The starting design is a 67-residue minibinder that lays two helices against a GGDEF domain-containing protein from Aeromonas.

Target sequence: MQERLGHYTRASLALLFIDLDGFKQINDTHGHEAGDAVLREVAARLQASIRQTDTAARLGGDEFTVILENIKHGIPDANMLAQKILETLQHPIQLDSVTATISASIGISMHHPYDERSADQLVNTADSAMYTAKHAGKNQVCVHK

Starting binder sequence: PSRVERLEAQMRGYLRQLAGKLDQYARMQDEGKSTPAELRAVVQQMFAILLPFIAKKHMRDEEIRRQ

The two are predicted to dock like this:
Amino acid sequence: MQERLGHYTRASLALLFIDLDGFKQINDTHGHEAGDAVLREVAARLQASIRQTDTAARLGGDEFTVILENIKHGIPDANMLAQKILETLQHPIQLDSVTATISASIGISMHHPYDERSADQLVNTADSAMYTAKHAGKNQVCVHK
Amino acid sequence: PSRVERLEAQMRGYLRQLAGKLDQYARMQDEGKSTPAELRAVVQQMFAILLPFIAKKHMRDEEIRRQ
């Protein structure tokens, strides 16, 4: 058996909530099949933007979430990934005979190990930050500690 | 209890489960005996809690909007 020294690492997690700006307009203008194609493309771009240790999932409708593991520098690392996601989503999406553009409103919350208040607040803080991004003009990232 | 109150109780239950998984993850990291695959499995369990939580939140928000 390998003997291990007592080693405590403080690995932070981040939860990102992502809401697509203008998704209803895409459905209204181009129909439900176009909306579904946009969702598939967004999912693919999210997956390409995250590390193998990160996880993304669709929550329903036009909402997505990402859990980031092993964040070494806290908020700056989480914010950098969120900005990368915003950038990649701004590229036009090819739909059959037309192209569409979409943006996102992203909320970030951090989970710090051993702080039960942080664990209880993780989801609510990310949701609140996403709401702030939506109402501050969309197409942006808000982070709440 | 109203439908909103039932949904909110379910949401609180999921948040309690999530807090437990976050604590489990932190303990596994401190002990240093877990493989990356074992740590990722706990993160997958966090998603299994988050998905139904968000579903209940959307139902709660819709119910509030109808009232």

All structures and binding outcomes here are computed predictions, with no experiment behind them.

On binder helix 1, Leu15 and Leu22 rest against the target helix that carries Ala119 and Val123, while the binder's Tyr25 hydrogen-bonds to target Glu69. Binder helix 2 covers the target's largely hydrophobic strands with Val43, Met46, Phe47, Leu51 and Ile54. Farther along, binder Lys57 forms a salt bridge with target Asp127. Each mutant is compared with the parent sequence, meaning the best design so far.

## Mutant 1: Y25N

Binder Tyr25 lies against target Leu13 and hydrogen-bonds to Glu69. Versus the parent sequence, Y25N is predicted to be the weaker binder. The mutant has no reliable pose, but asparagine is probably too short to replace either interaction.

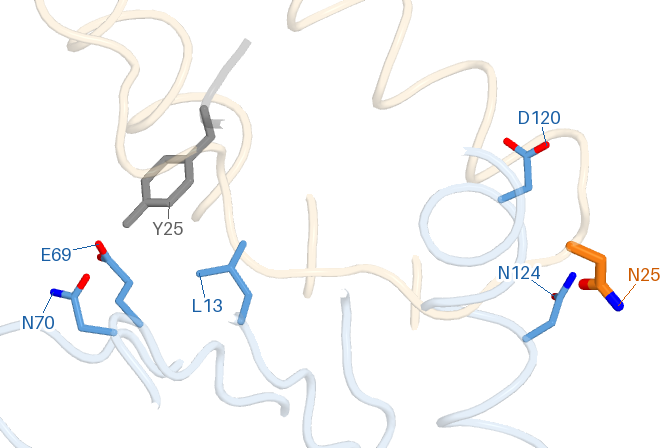
Y25N laid onto the parent pose, with the old side chain gray, the new one orange, and target residues including Leu13 and Glu69 blue. These views use one predicted model apiece and draw its polar contacts as dashes; the text counts only contacts that most of the models share.

## Mutant 2: V43A and I54T

On binder helix 2, Val43 touches target Ile67 and Glu69, and Ile54 touches target Phe17 and Leu59. In silico, the double mutant's affinity declines relative to the parent sequence. Its placement is uncertain. Both mutations remove hydrophobic surface, but neither can be blamed alone.

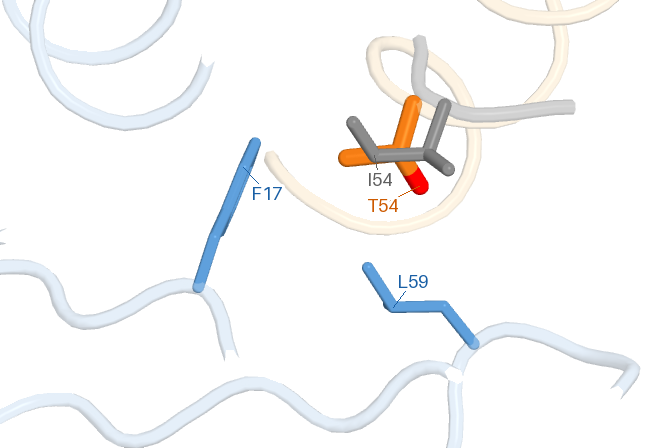
I54T beside target Phe17 and Leu59.

## Mutant 3: F47S and L51F

Binder Phe47 sits on target strand residues Thr55, Ala57, Thr65 and Ile67, and binder Leu51 meets target Leu59. The pair of mutations is predicted to be affinity-reducing. No dependable pose emerges. A hydroxyl at one position or a bulky ring at the other might suit these strands poorly.

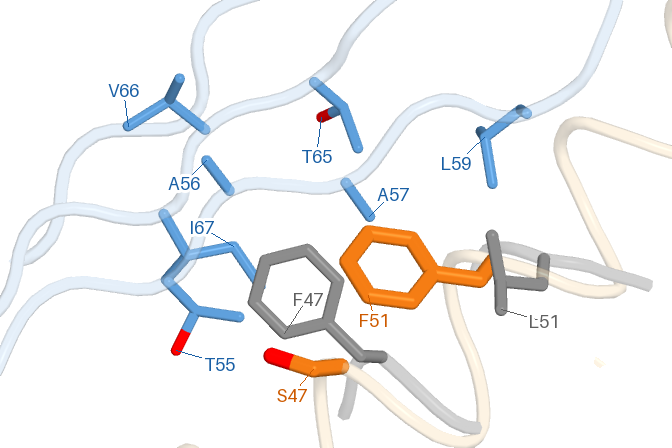
F47S and L51F with target Thr55, Ala57, Leu59, Thr65 and Ile67.

## Mutant 4: Y25E

Glutamate replaces binder Tyr25, the partner of target Leu13 and Glu69. Against the parent sequence, Y25E is expected to bind more weakly. Its contacts cannot be assigned. Charge repulsion from target Glu69 may contribute, although loss of the ring would explain both this result and Y25N.

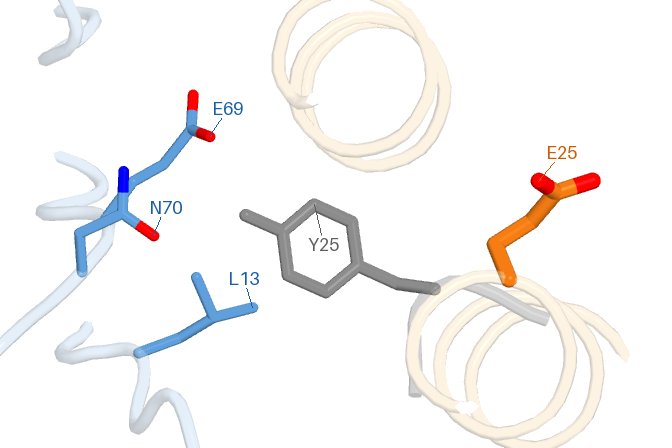
Y25E laid onto the parent pose, near target Leu13, Glu69 and Asn70.

## Mutant 5: L22F

Leu22, on binder helix 1, nestles among target His111, Ala119 and Leu122. Computed affinity falls with L22F, and the mutant cannot be placed with confidence. Phenylalanine is also hydrophobic, so the likely trouble is its size and rigid shape.

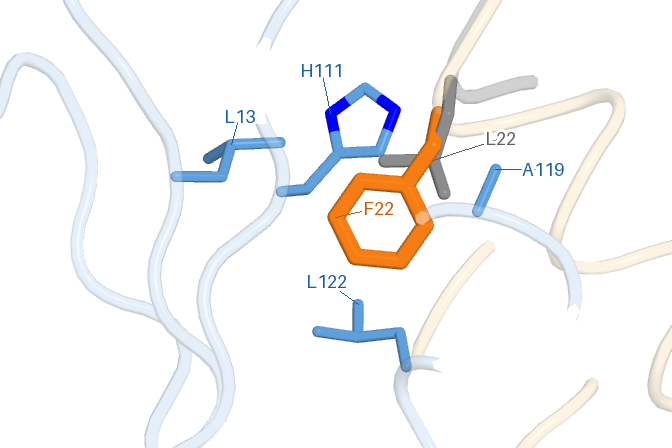
L22F among target Leu13, His111, Ala119 and Leu122.

## Mutant 6: L50F

Leu50, on binder helix 2, leans on target Val123. The prediction labels L50F affinity-reducing. There is no trustworthy pose to inspect, but a larger side chain here could hold the helix away from the target.

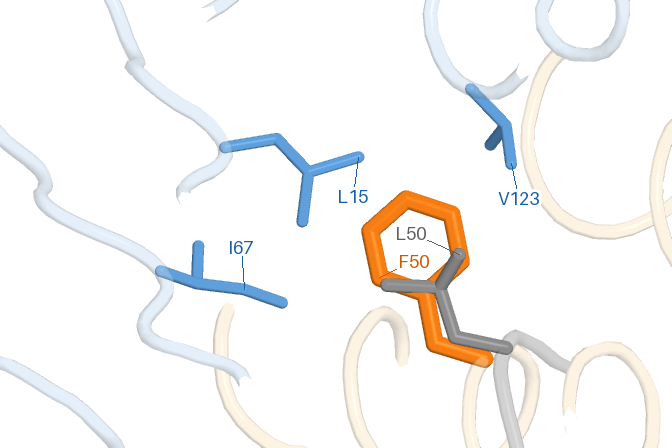
L50F with target Leu15, Ile67 and Val123.

## Mutant 7: D30P

Asp30, on binder helix 1, only grazes target His7, Thr9 and Tyr114. Versus the parent sequence, D30P is modelled as the weaker binder, with no settled position on the target. Proline lacks the backbone NH used in helical hydrogen bonds and may distort the helix. Losing the negative charge could also matter.

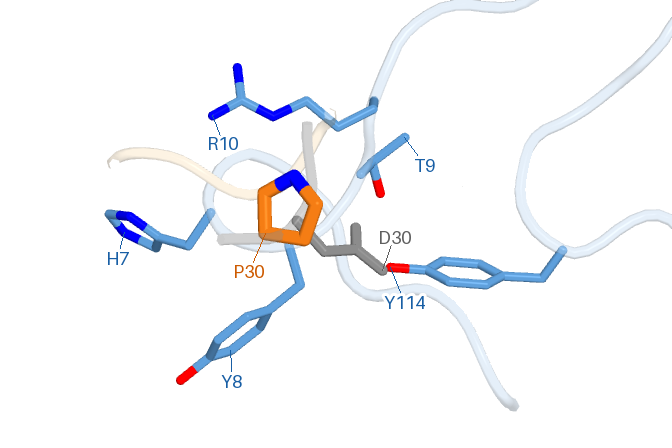
D30P near target His7, Thr9, Arg10 and Tyr114.

## Mutant 8: Q29Y

The neighboring binder residue, Gln29, brushes target loop residues Thr9 and Ala11. In silico, affinity drops with Q29Y. The pose is unresolved, and such light original contacts offer little explanation.

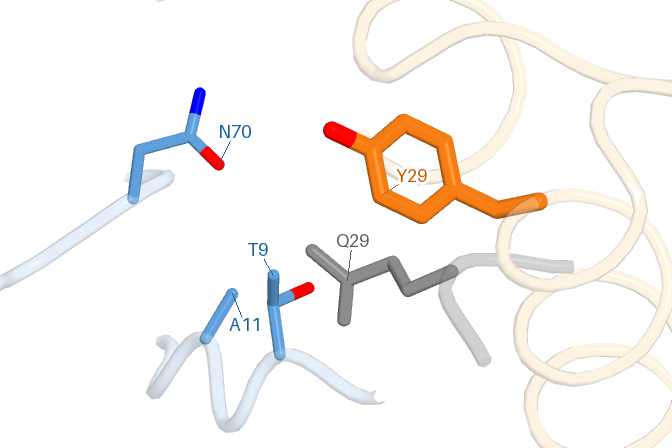
Q29Y laid onto the parent pose, beside target Thr9, Ala11 and Asn70.

## Mutant 9: R40V

Arg40, on binder helix 2, makes glancing contact with target Gln52 and Thr55. R40V is predicted to be strongly affinity-reducing, and no clear binding arrangement emerges. The old contacts do not account for so large an effect. Plausibly, this polar stretch of the target needs a long hydrogen-bond donor, whereas valine is short, nonpolar and less suited to helices.

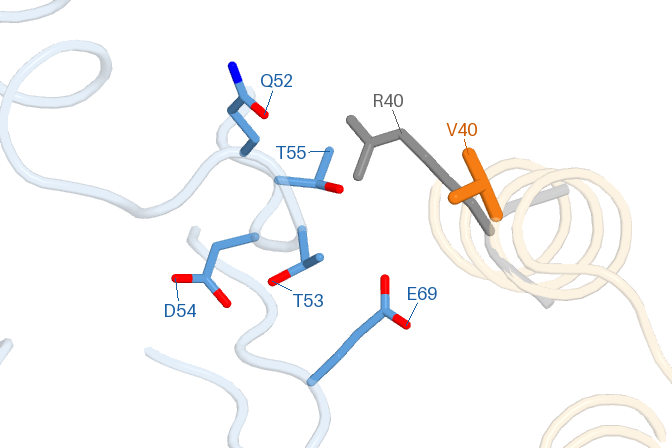
R40V laid onto the parent pose, with target Gln52, Thr53, Asp54 and Thr55.

## Mutant 10: L15K

Leu15, on binder helix 1, covers target Val123. L15K is expected to bind more weakly than the parent sequence, which is still the starting design. The new contacts are uncertain, but a charged amine is probably a poor partner for that hydrophobic spot.

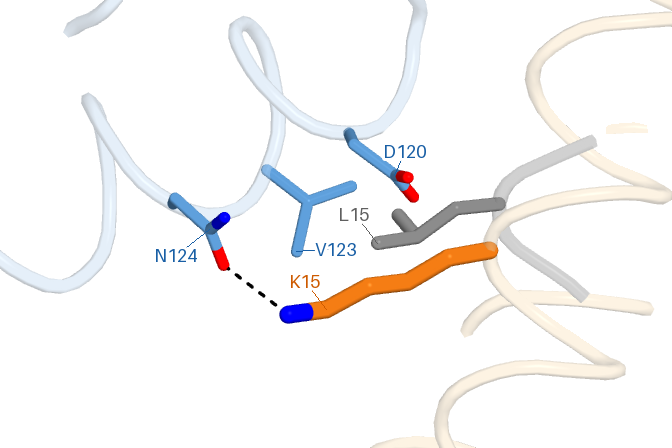
L15K facing target Asp120, Val123 and Asn124.

## Mutant 11: F47A

This mutation trims binder Phe47, which presses on target Thr55, Ala57, Thr65 and Ile67, to a methyl group. In silico, affinity improves greatly over the parent sequence, and F47A is carried forward.

Binder Ala47 only skims those residues and target Leu59. New packing appears elsewhere, however: binder Leu15 meets target Asp120, binder Leu18 meets target Ala119, and binder Arg40 meets target Thr53. The ring may have been a wedge that kept both helices from settling. A side chain can touch many residues and still be too large for its site.

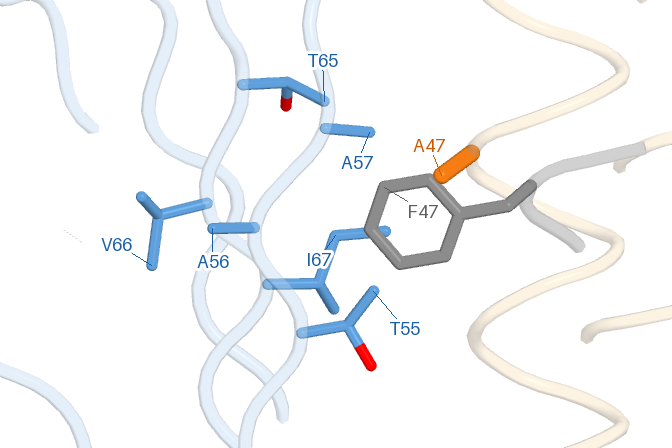
F47A over target Thr55, Ala57, Thr65 and Ile67.

## Mutant 12: R40K

In the new parent sequence, binder Arg40 lies against target Gln52 and Thr53 and hydrogen-bonds to the Gln52 backbone. R40K is predicted to be affinity-enhancing and is kept.

Binder Lys40 still touches target Thr53, and it hydrogen-bonds to the backbone of both Gln52 and Asp54. Unlike valine, lysine preserves reach and positive charge, and its compact amine may fit the loop's carbonyls better than arginine's broad tip.

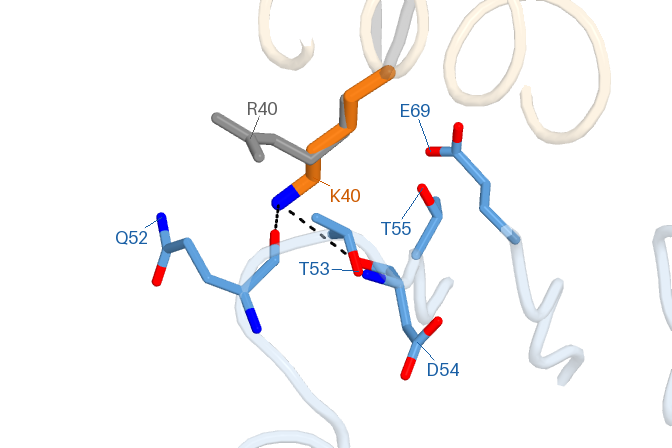
R40K beside target Gln52, Thr53, Asp54 and Thr55.

## Mutant 13: A19V and A47L

Two binder alanines grow. Ala19, on helix 1, lightly touches target Ala119, and Ala47 skims target Thr55, Ala57, Leu59 and Ile67. Versus the parent sequence, this mutant is predicted to be a far weaker binder. It has no reliable pose. Renewed crowding at position 47 would agree with F47A, but the valine could also be responsible.

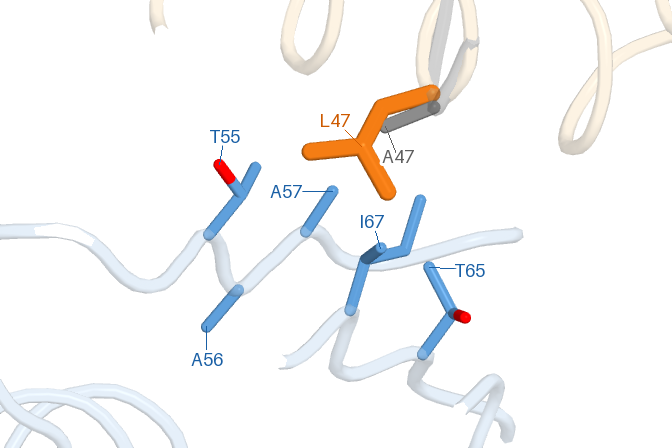
A47L laid onto the parent pose, over target Thr55, Ala57, Thr65 and Ile67.

## Mutant 14: P52A

Pro52 sits within binder helix 2 and has no lasting contact with the target. Computed affinity declines sharply with P52A. Alanine makes no steady contact either, yet binder Ile54 loses target Phe17, and binder Lys57 loses its salt bridge to target Asp127. The proline may bend the helix so that its far end reaches the target.

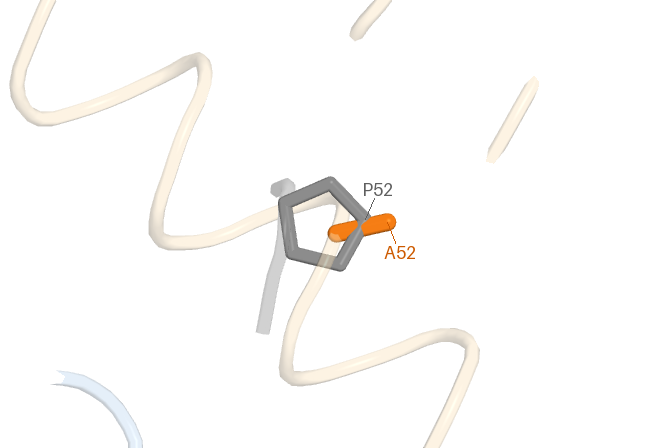
P52A, with no target residue close enough to be drawn.

## Mutant 15: L15R

Binder Leu15 now rests on both Asp120 and Val123 of the target. The prediction marks L15R as strongly affinity-reducing, and the mutant's placement is unclear. As with lysine, the nearby acid apparently cannot compensate for losing a hydrophobic partner for target Val123.

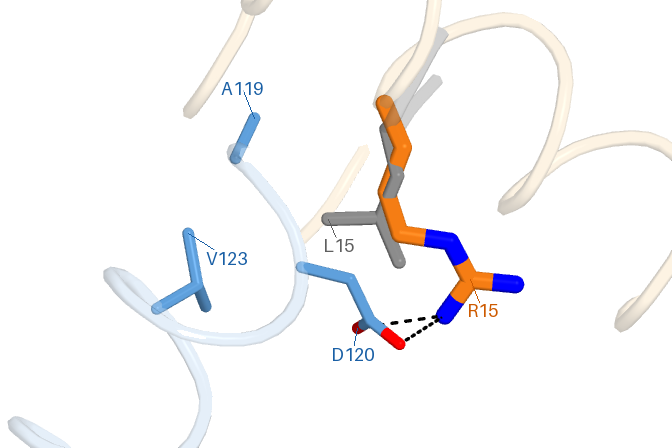
L15R facing target Ala119, Asp120 and Val123.

## Mutant 16: L51V and I54T

Binder Leu51 and Ile54 both contact target Leu59, and Ile54 also reaches target Phe17. Versus the parent sequence, the double mutant is predicted to be the stronger binder, and both mutations are carried forward.

Binder Val51 and Thr54 stay on target Leu59, although Thr54 does not retain the contact with target Phe17. Smaller side chains may let this part of the helix sit more comfortably. Neither mutation earns the credit alone, and I54T accompanied a predicted loss when paired with V43A in the starting design, so its partner or background seems to matter.

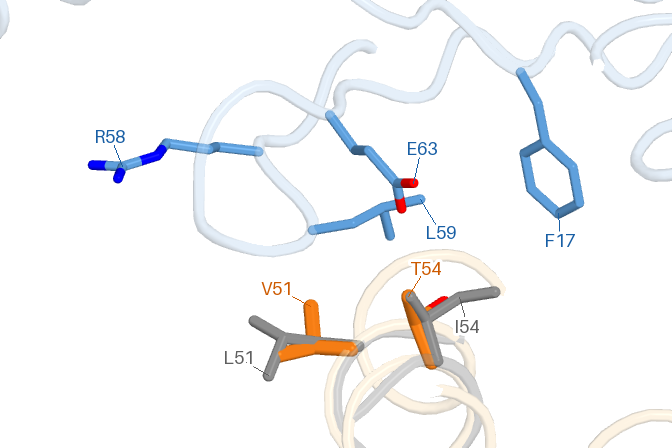
L51V and I54T with target Phe17, Arg58, Leu59 and Glu63.

## Mutant 17: V43A and F53Y

Binder Val43 touches target Ile67 and Glu69, while binder Phe53 lies on target Val123. In silico, the mutant's affinity is about on par with the parent sequence, so neither mutation is kept.

Binder Ala43 retains only target Glu69, binder Tyr53 stays on target Val123, and binder Met46 picks up target Ile67. The methionine may make up for the packing that alanine gives away.

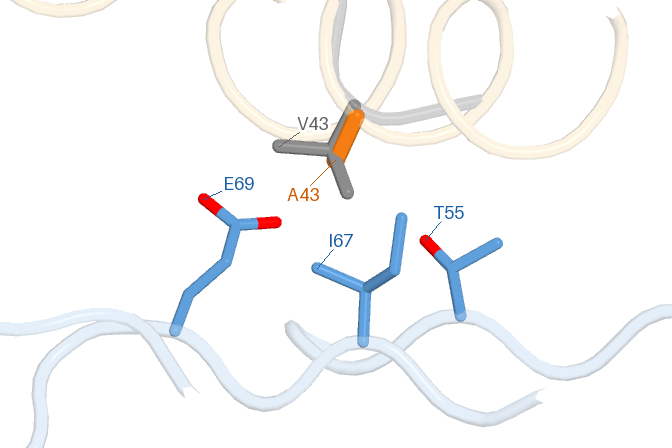
V43A near target Thr55, Ile67 and Glu69.

## The resulting design

The best design carries R40K, F47A, L51V and I54T. It is predicted to bind far better than the start, and its interface is modelled with confidence.

Final binder sequence: PSRVERLEAQMRGYLRQLAGKLDQYARMQDEGKSTPAELKAVVQQMAAILVPFTAKKHMRDEEIRRQ

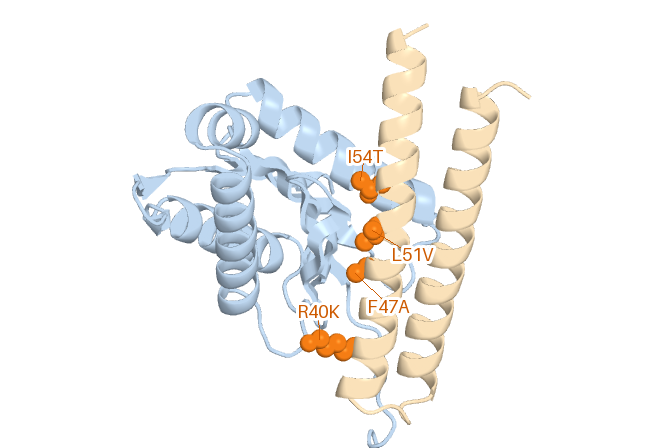
The final complex, with the target pale blue, the binder pale orange, and the side chains changed by R40K, F47A, L51V and I54T as orange spheres.

## What this target wants

On binder helix 1, the predictions favor leucines at positions 15 and 22, facing the target helix around Ala119 and Val123, and tyrosine at 25 for target Leu13 and Glu69. In the final model, binder Ala26, Gln29 and Asp30 also gather around target Arg10, with Asp30 forming a salt bridge.

On binder helix 2, they favor modest side chains over the target's strands: above all alanine at 47, and valine at 51 together with threonine at 54. Binder Val43, Met46, Leu50 and Phe53 supply the surrounding hydrophobic packing. Two binder lysines flank this patch, Lys40 at the backbone of target Gln52 and Asp54, and Lys57 at target Asp127. Binder Pro52 is favored too, probably for the shape it gives the helix.

The predictions argue against bulk at binder position 47, aromatic rings at 22, 29 or 50, and positive charge at 15. They also disfavor smaller polar residues at 25, proline at 30, and a short nonpolar side chain at 40.